Student: What is the target, and where does the binder sit?

Tutor: It is the protein component of ribonuclease P from an unclassified Desulfuromonas, possibly just one domain. The site is a helix with exposed hydrophobic side chains, plus neighbouring strands and loops rich in positive charge.

Student: The target sequence is MSLFRSYRFPPVNRLRHRWEFMLVRENGIVFRTKYFIVYQASNDKKLKRLGITASRKIGNAVLRNHIKRLIRQFFRLNFDKLPASVDISIICKRGAASLTYAQVSSELSFLVKGNENK

The starting design, an 85-residue minibinder, is SFEEELREAEDRMLKEFVREMRRLKRQIREAQRRGDKEEAARLEREKRRAVREFKREGEAVEAASGGKESEFDELMAAFAEQDEQ

The two are predicted to dock like this:
Amino acid sequence: MSLFRSYRFPPVNRLRHRWEFMLVRENGIVFRTKYFIVYQASNDKKLKRLGITASRKIGNAVLRNHIKRLIRQFFRLNFDKLPASVDISIICKRGAASLTYAQVSSELSFLVKGNENK
Amino acid sequence: SFEEELREAEDRMLKEFVREMRRLKRQIREAQRRGDKEEAARLEREKRRAVREFKREGEAVEAASGGKESEFDELMAAFAEQDEQ
């Protein structure tokens, strides 16, 4: 039984600083879905990193943390299929906080389906 | 205070980077559109240099401060909404 939630998504796999999010946004490519805006950029760190943005417009703190958890679950479960050496920044749009995991997985599946054969 | 000055400097750094990157991307597109390969290549090199400089600045700010997530979420969401237009 886990006592520490942060250890399931270790800091080394997170975008943490404002400049890192901005770099991915300005230097990466963008994918848009109904509920997310996803920026993706290669990095030189040999790491797969994820940043999640959930503003107050999408819901209260409970709802924002809920959708962040689902997105982290997608990242963790599909980690090996993600492109090597990648930074991914996911911006939640209105309505994202009400999604189930199945819906999140469907919305983000392009991150792993298009890159599996490369 | 030092903390306020650091935050303001970071905000300026971020805004300037966004402005510079968007200007360079526009100029590259225009050079490509008119077939000016030499100018497009020069601008691509300038863009790569700007990214390198921004990384160095970001690392310096990172070493001097800690991150705050909630206020930045609002800023990132606002930028993303602009990108949809």
């Amino acid at each position: 039984m886990s006592l520490f939630r942060s250890y399931r998504f270790p800091p080394v796999n997170r975008l943490r600083h404002r400049w890192e999010f901005m770099l991915v946004r300005e230097n990466g490519i963008v994918f848009r879905t109904k509920y997310f805006i996803v920026y993706q950029a290669s990095n030189d760190k040999k790491l797969k990193r994820l940043g999640i943005t959930a503003s107050r417009k999408i819901g209260n703190a409970v709802l924002r943390n809920h959708i962040k958890r689902l997105i982290r679950q997608f990242f963790r479960l599909n980690f090996d299929k993600l492109p090597a050496s990648v930074d991914i920044s996911i911006i939640c749009k209105r309505g994202a906080a009400s999604l189930t995991y199945a819906q999140v997985s469907s919305e983000l599946s392009f991150l792993v389906k298009g890159n599996e054969n490369k | 205070s030092f903390e306020e000055e650091l935050r303001e400097a970071e905000d300026r750094m971020l805004k300037e980077f966004v402005r510079e990157m968007r200007r360079l991307k526009r100029q590259i597109r225009e050079a490509q559109r008119r077939g000016d390969k030499e100018e497009a290549a020069r601008l691509e090199r300038e863009k790569r240099r700007a990214v390198r400089e921004f990384k160095r600045e970001g690392e310096a700010v990172e070493a001097a401060s800690g991150g705050k997530e909630s206020e930045f979420d609002e800023l990132m969401a606002a930028f993303a909404e602009q990108d949809e237009q």

What holds them together?

Tutor: Binder helices 1 and 2 cover the target's Trp19, Met22 and Leu23, while helix 3 offers acidic side chains to its arginines and lysines. All structures and outcomes here are a model's predictions, plausible but never measured.

Student: How does D11E+F17W+F54Q+A77N fare?

Tutor: It is far inferior to the start by the score, with no reliable pose. Binder Phe17 and Phe54 both lay against target Leu23, and Asp11 paired with target Arg18. Polar glutamine may suit that greasy patch poorly, but no substitution is isolated.

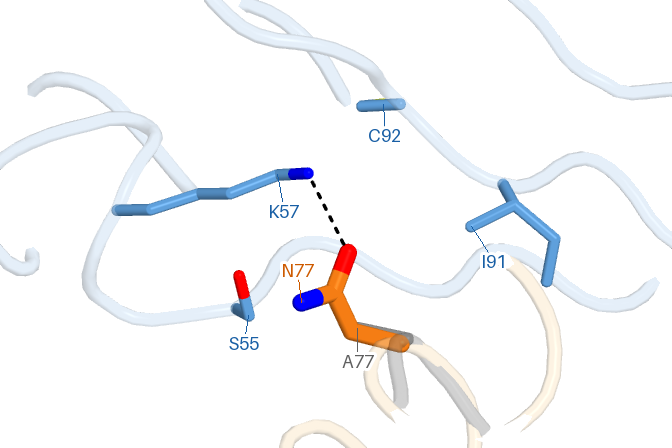
A77N near target Ser55, Lys57, Ile91 and Cys92, with the old side chain gray, the new one orange and target residues blue. Each close-up shows one of several predicted models, with close polar atoms joined by dashes; some don't hold up in repeat predictions, and the text doesn't count them.

Student: What about F17P?

Tutor: By the score it is far inferior, and its placement is uncertain. Proline removes the ring that rested on target Leu23 and Glu26 and, lacking a backbone NH, probably distorts helix 1.

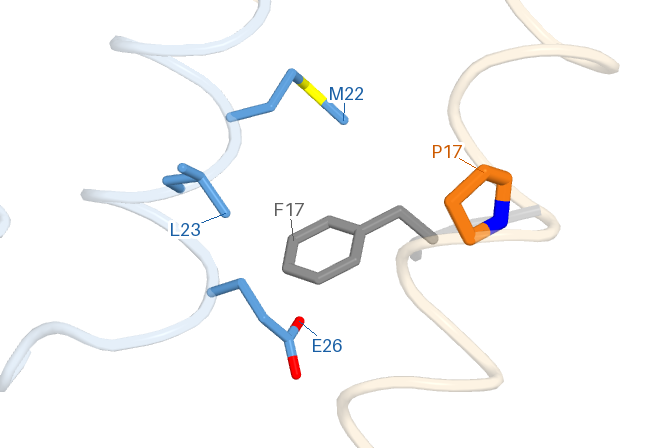
F17P beside target Met22, Leu23 and Glu26.

Student: And E10R+M13L+E59I?

Tutor: This mutant is far inferior by the score and has no dependable pose. Binder Glu10 formed a salt bridge with target Arg18, which arginine would likely repel. The other two positions border target Trp19 and may also contribute.

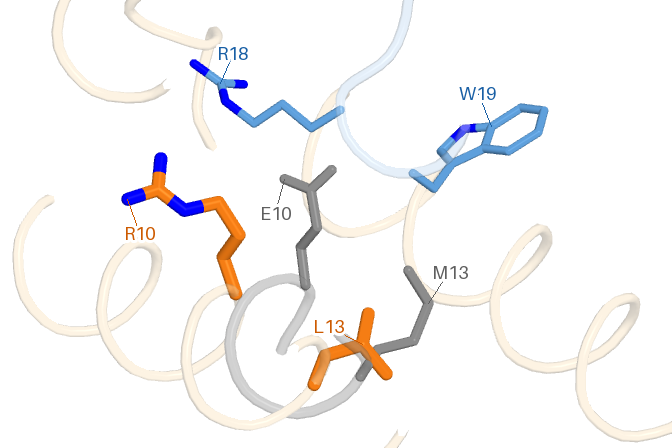
E10R and M13L with target Arg18 and Trp19.

Student: Next is M21I+E62Q+D73E+L75I.

Tutor: Far inferior by the score, without a trustworthy complex. Binder Glu62 hydrogen-bonded to target His17, and Asp73 paired with target Lys68, while Met21 and Leu75 only grazed the target. I cannot assign blame among them.

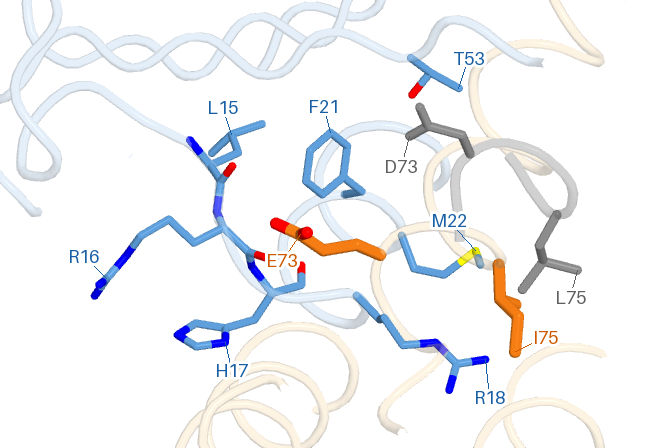
D73E and L75I, overlaid on the earlier pose, near target Arg18, Phe21 and Thr53.

Student: What does A50V+F54V+E59K+E74D do?

Tutor: The score marks it far inferior, and the model cannot place it reliably. Valine may cover target Trp19 and Leu23 less well than binder Phe54 did, and aspartate may fall short of target Arg56, Glu74's partner.

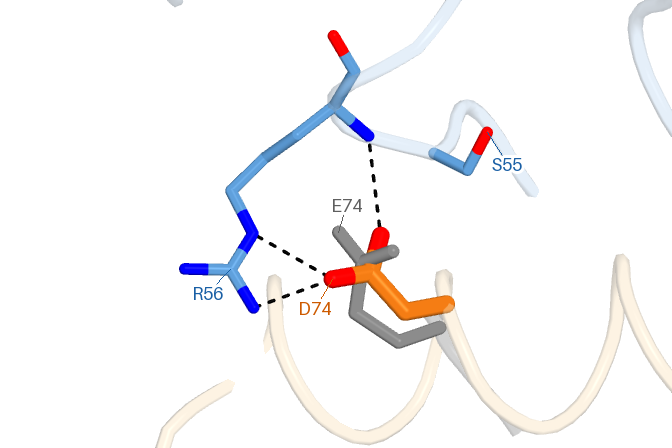
E74D beside target Ser55 and Arg56.

Student: How about E10D+R22N+F79L?

Tutor: It too is far inferior by the score, with no settled pose. Binder Glu10 and Arg22 had salt bridges to target Arg18 and Glu26 respectively, and Phe79 lay on target Met22 and Arg25. All three get shorter, so the cause is unclear.

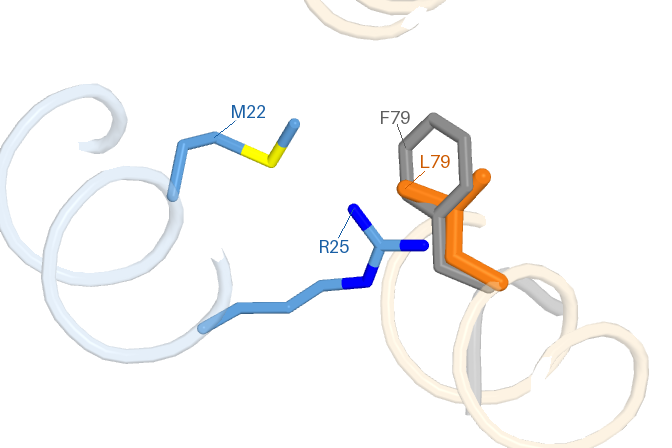
F79L with target Met22 and Arg25.

Student: And M21K+G58I?

Tutor: By the score, far inferior, again with no credible pose. Binder Met21 only brushed the target, but Gly58's backbone hydrogen-bonded to target Trp19. A branched side chain could obstruct so close an approach, though this pair cannot prove it.

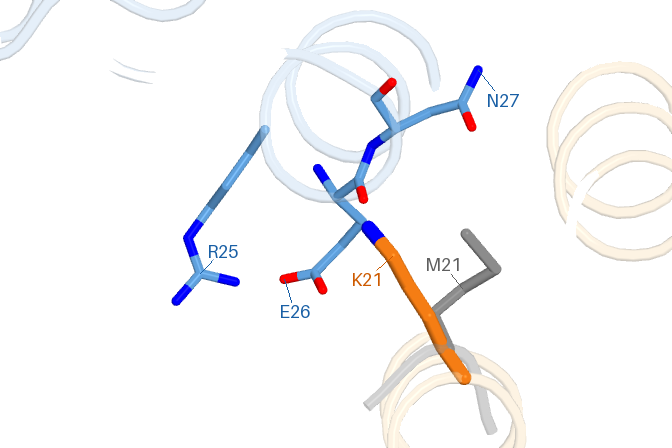
M21K, overlaid on the earlier pose, near target Arg25, Glu26 and Asn27.

Student: What happens with E62Q alone?

Tutor: It is superior by the score and becomes the running best. Binder Gln62 still rests on target His17, but its hydrogen bond moves from there to target Trp19. The neutral amide may suit this aromatic corner better than a charge. Binder Val51 also gains contact with target Asn27.

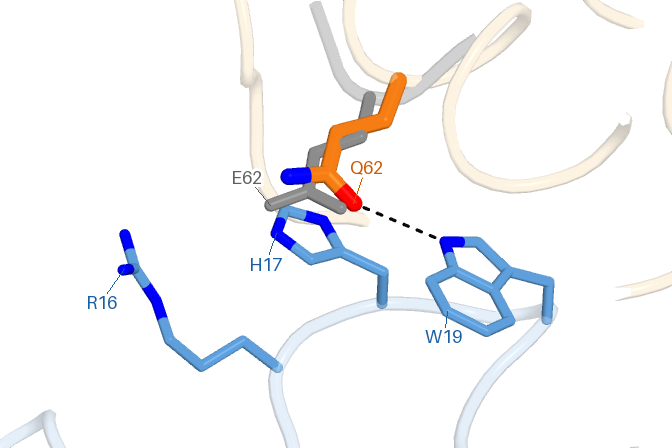
E62Q among target Arg16, His17 and Trp19.

Student: On that background, K55E+S70H+E74K+E81Q?

Tutor: It is inferior by the score. Binder position 55 trades a salt bridge with target Asp44 for one with Lys45, leaving like charges close, and His70 settles on target Arg18. Positions 74 and 81 lose their salt bridges to target Arg56 and Lys57, plausibly the main cost.

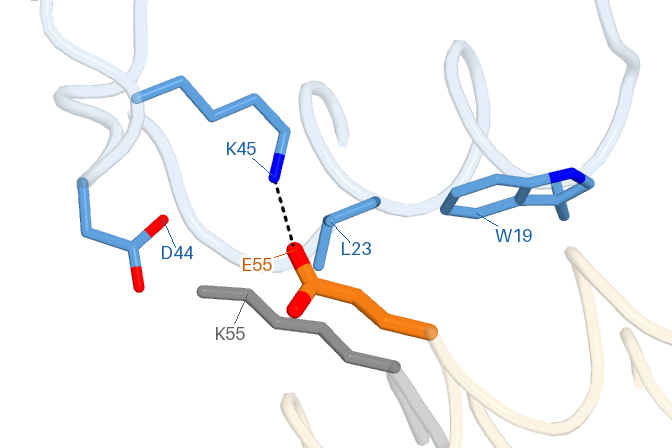
K55E with target Trp19, Leu23, Asp44 and Lys45.

Student: What of L75Y+F79L?

Tutor: Superior by the score, so both carry forward. Binder Leu75 leaned on target Arg18, whereas Tyr75 lies on Met22, whose sulfur-containing side chain suits aromatic rings. Leu79 keeps the phenylalanine's contacts with target Met22 and Arg25. The tyrosine may explain the gain, but it is not tested alone.

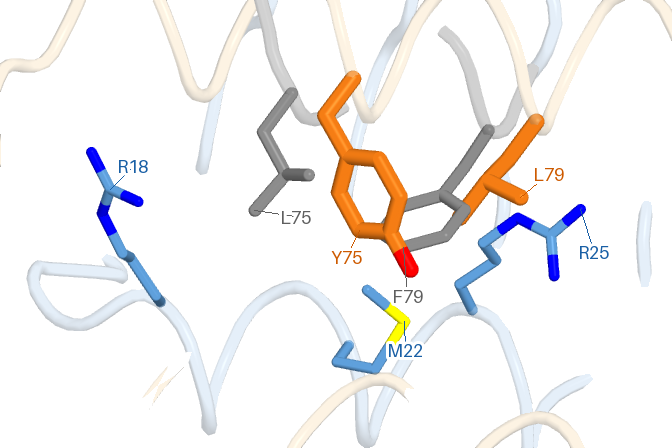
F79L and L75Y with target Arg18, Met22 and Arg25.

Student: And M76F?

Tutor: It is about level by the score, so the running best stays. The new ring keeps target Phe21 and exchanges Arg25 and Thr53 for Arg18 and Met22, while binder Leu79 loses Met22. Packing seems merely redistributed.

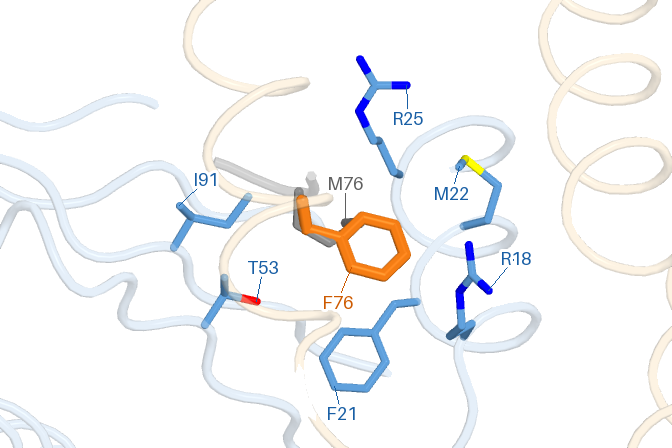
M76F amid target Arg18, Phe21, Met22, Arg25 and Thr53.

Student: How does E71H do?

Tutor: By the score it is inferior. Binder Glu71 had no lasting contact, and histidine only grazes target Arg56. Elsewhere binder Glu84 gains a salt bridge to target Arg32, but Asp73 loses its own to target Lys68, and Met21 leaves target Asn27. The cost may be indirect.

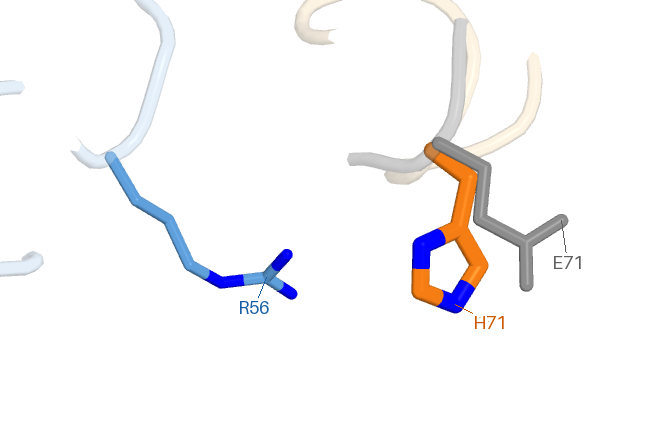
E71H near target Arg56.

Student: Next, R22K+E69P+F72D?

Tutor: This mutant is superior by the score and becomes the running best. Binder Lys22 makes no steady contact, so the like-charge approach to target Arg25 disappears. Pro69 rests on target Arg16, and Asp72 keeps target Arg18 but gives up Phe21. The binder's loop gains hydrogen bonds to target Arg16, His17 and Arg18, all involving backbone. Proline may help shape it, though the credit cannot be divided.

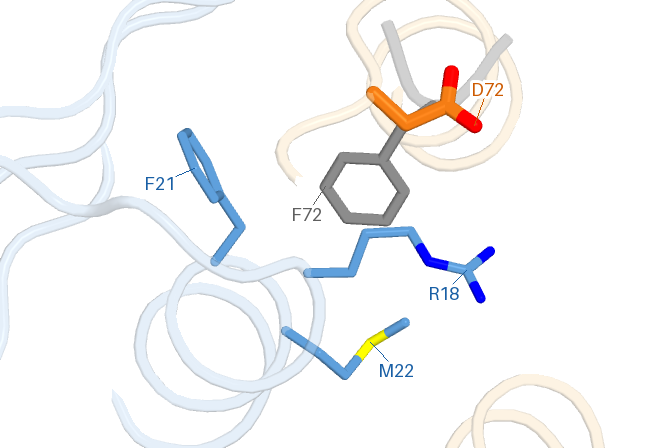
F72D with target Arg18, Phe21 and Met22.

Student: What about E10Y+F17W+A77Y?

Tutor: It is far inferior by the score, with no convincing pose. Tyrosine cannot keep binder Glu10's salt bridge to target Arg18. The larger rings at 17 and 77 may crowd target Leu23 and Thr53, respectively.

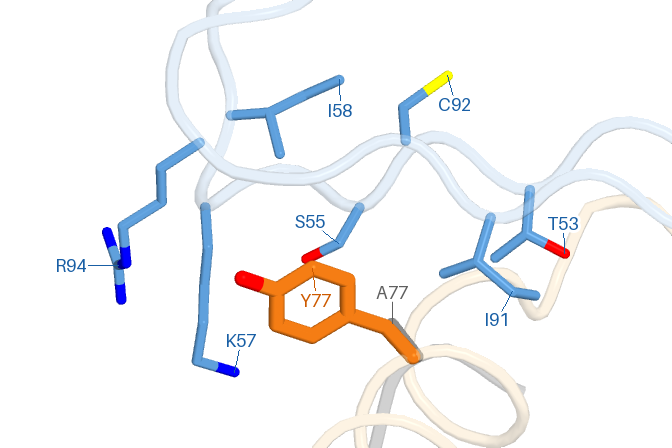
A77Y near target Thr53, Ser55, Lys57 and Ile91.

Student: And S70N+E71H+M76F+E84H?

Tutor: The score rates it superior, and all four are kept. Binder Asn70 retains serine's hydrogen bonds and adds packing on target Arg18. His71 keeps the contacts Glu71 now has with target Arg16 and Phe21, adding hydrogen bonds to Thr53 and the Ile52 backbone. Phe76 again covers target Arg18, Phe21 and Met22, while His84 gives up the Arg32 salt bridge and Ile37. Since E71H alone was inferior earlier, the reshaped loop may be what lets histidine fit.

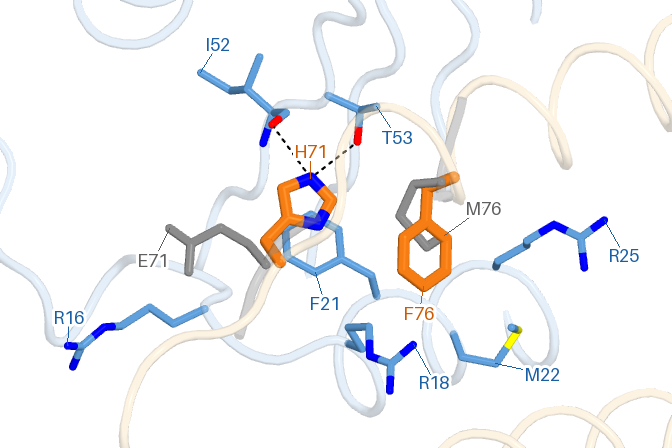
E71H and M76F with target Arg16, Arg18, Phe21, Met22, Ile52 and Thr53.

Student: What does D73Y do?

Tutor: It is far inferior by the score and cannot be placed confidently. Binder Asp73 sat against target Thr53 and Ala54, hydrogen-bonded to the Ala54 backbone and paired with target Lys68. A bulky neutral ring loses that charge and probably does not fit.

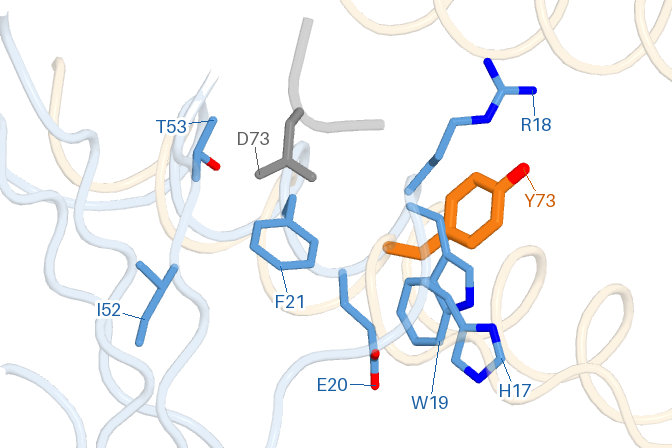
D73Y, overlaid on the earlier pose, near target Arg18, Phe21, Ile52 and Thr53.

Student: Which design is best overall?

Tutor: The one carrying R22K+E62Q+E69P+S70N+E71H+F72D+L75Y+M76F+F79L+E84H. It is far superior to the start by the score, with a confidently predicted interface.

Its sequence is SFEEELREAEDRMLKEFVREMKRLKRQIREAQRRGDKEEAARLEREKRRAVREFKREGEAVQAASGGKPNHDDEYFAALAEQDHQ

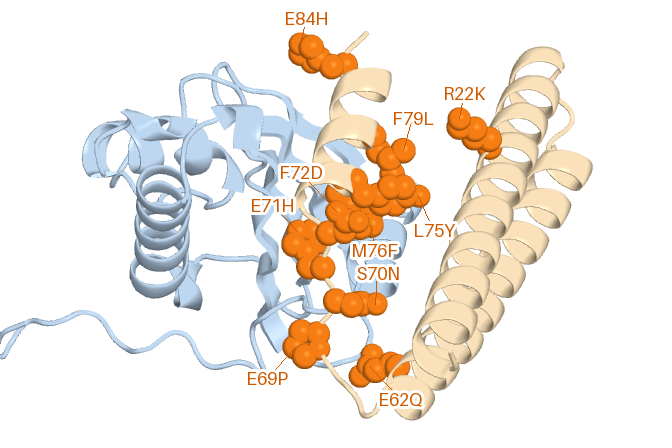
The final complex, target pale blue and binder pale orange, with changed side chains as orange spheres.

Student: So what does this target want from a binder?

Tutor: The predictions favor hydrophobic cover for target Trp19, Phe21, Met22 and Leu23, supplied by binder Leu14, Phe17, Phe54, Tyr75 and Phe76, although methionine did about as well at 76 in the single comparison. Beside Trp19 they favor glutamine at binder position 62 and probably glycine at 58. They favor a loop, binder residues 68 to 72, that hydrogen-bonds along target residues 16 to 18, with His71 reaching Thr53.

The best design also keeps acids facing the target's bases: binder Glu10 and Asp11 at Arg18, Asp73 at Lys68, Glu74 at Arg56, Glu81 at Lys57 and Asp83 at Arg25. The predictions argue against proline at binder position 17 and tyrosine at 73 and, less certainly because the substitutions came in groups, against shrinking Phe54 or removing or reversing the charges at 10, 74 and 81.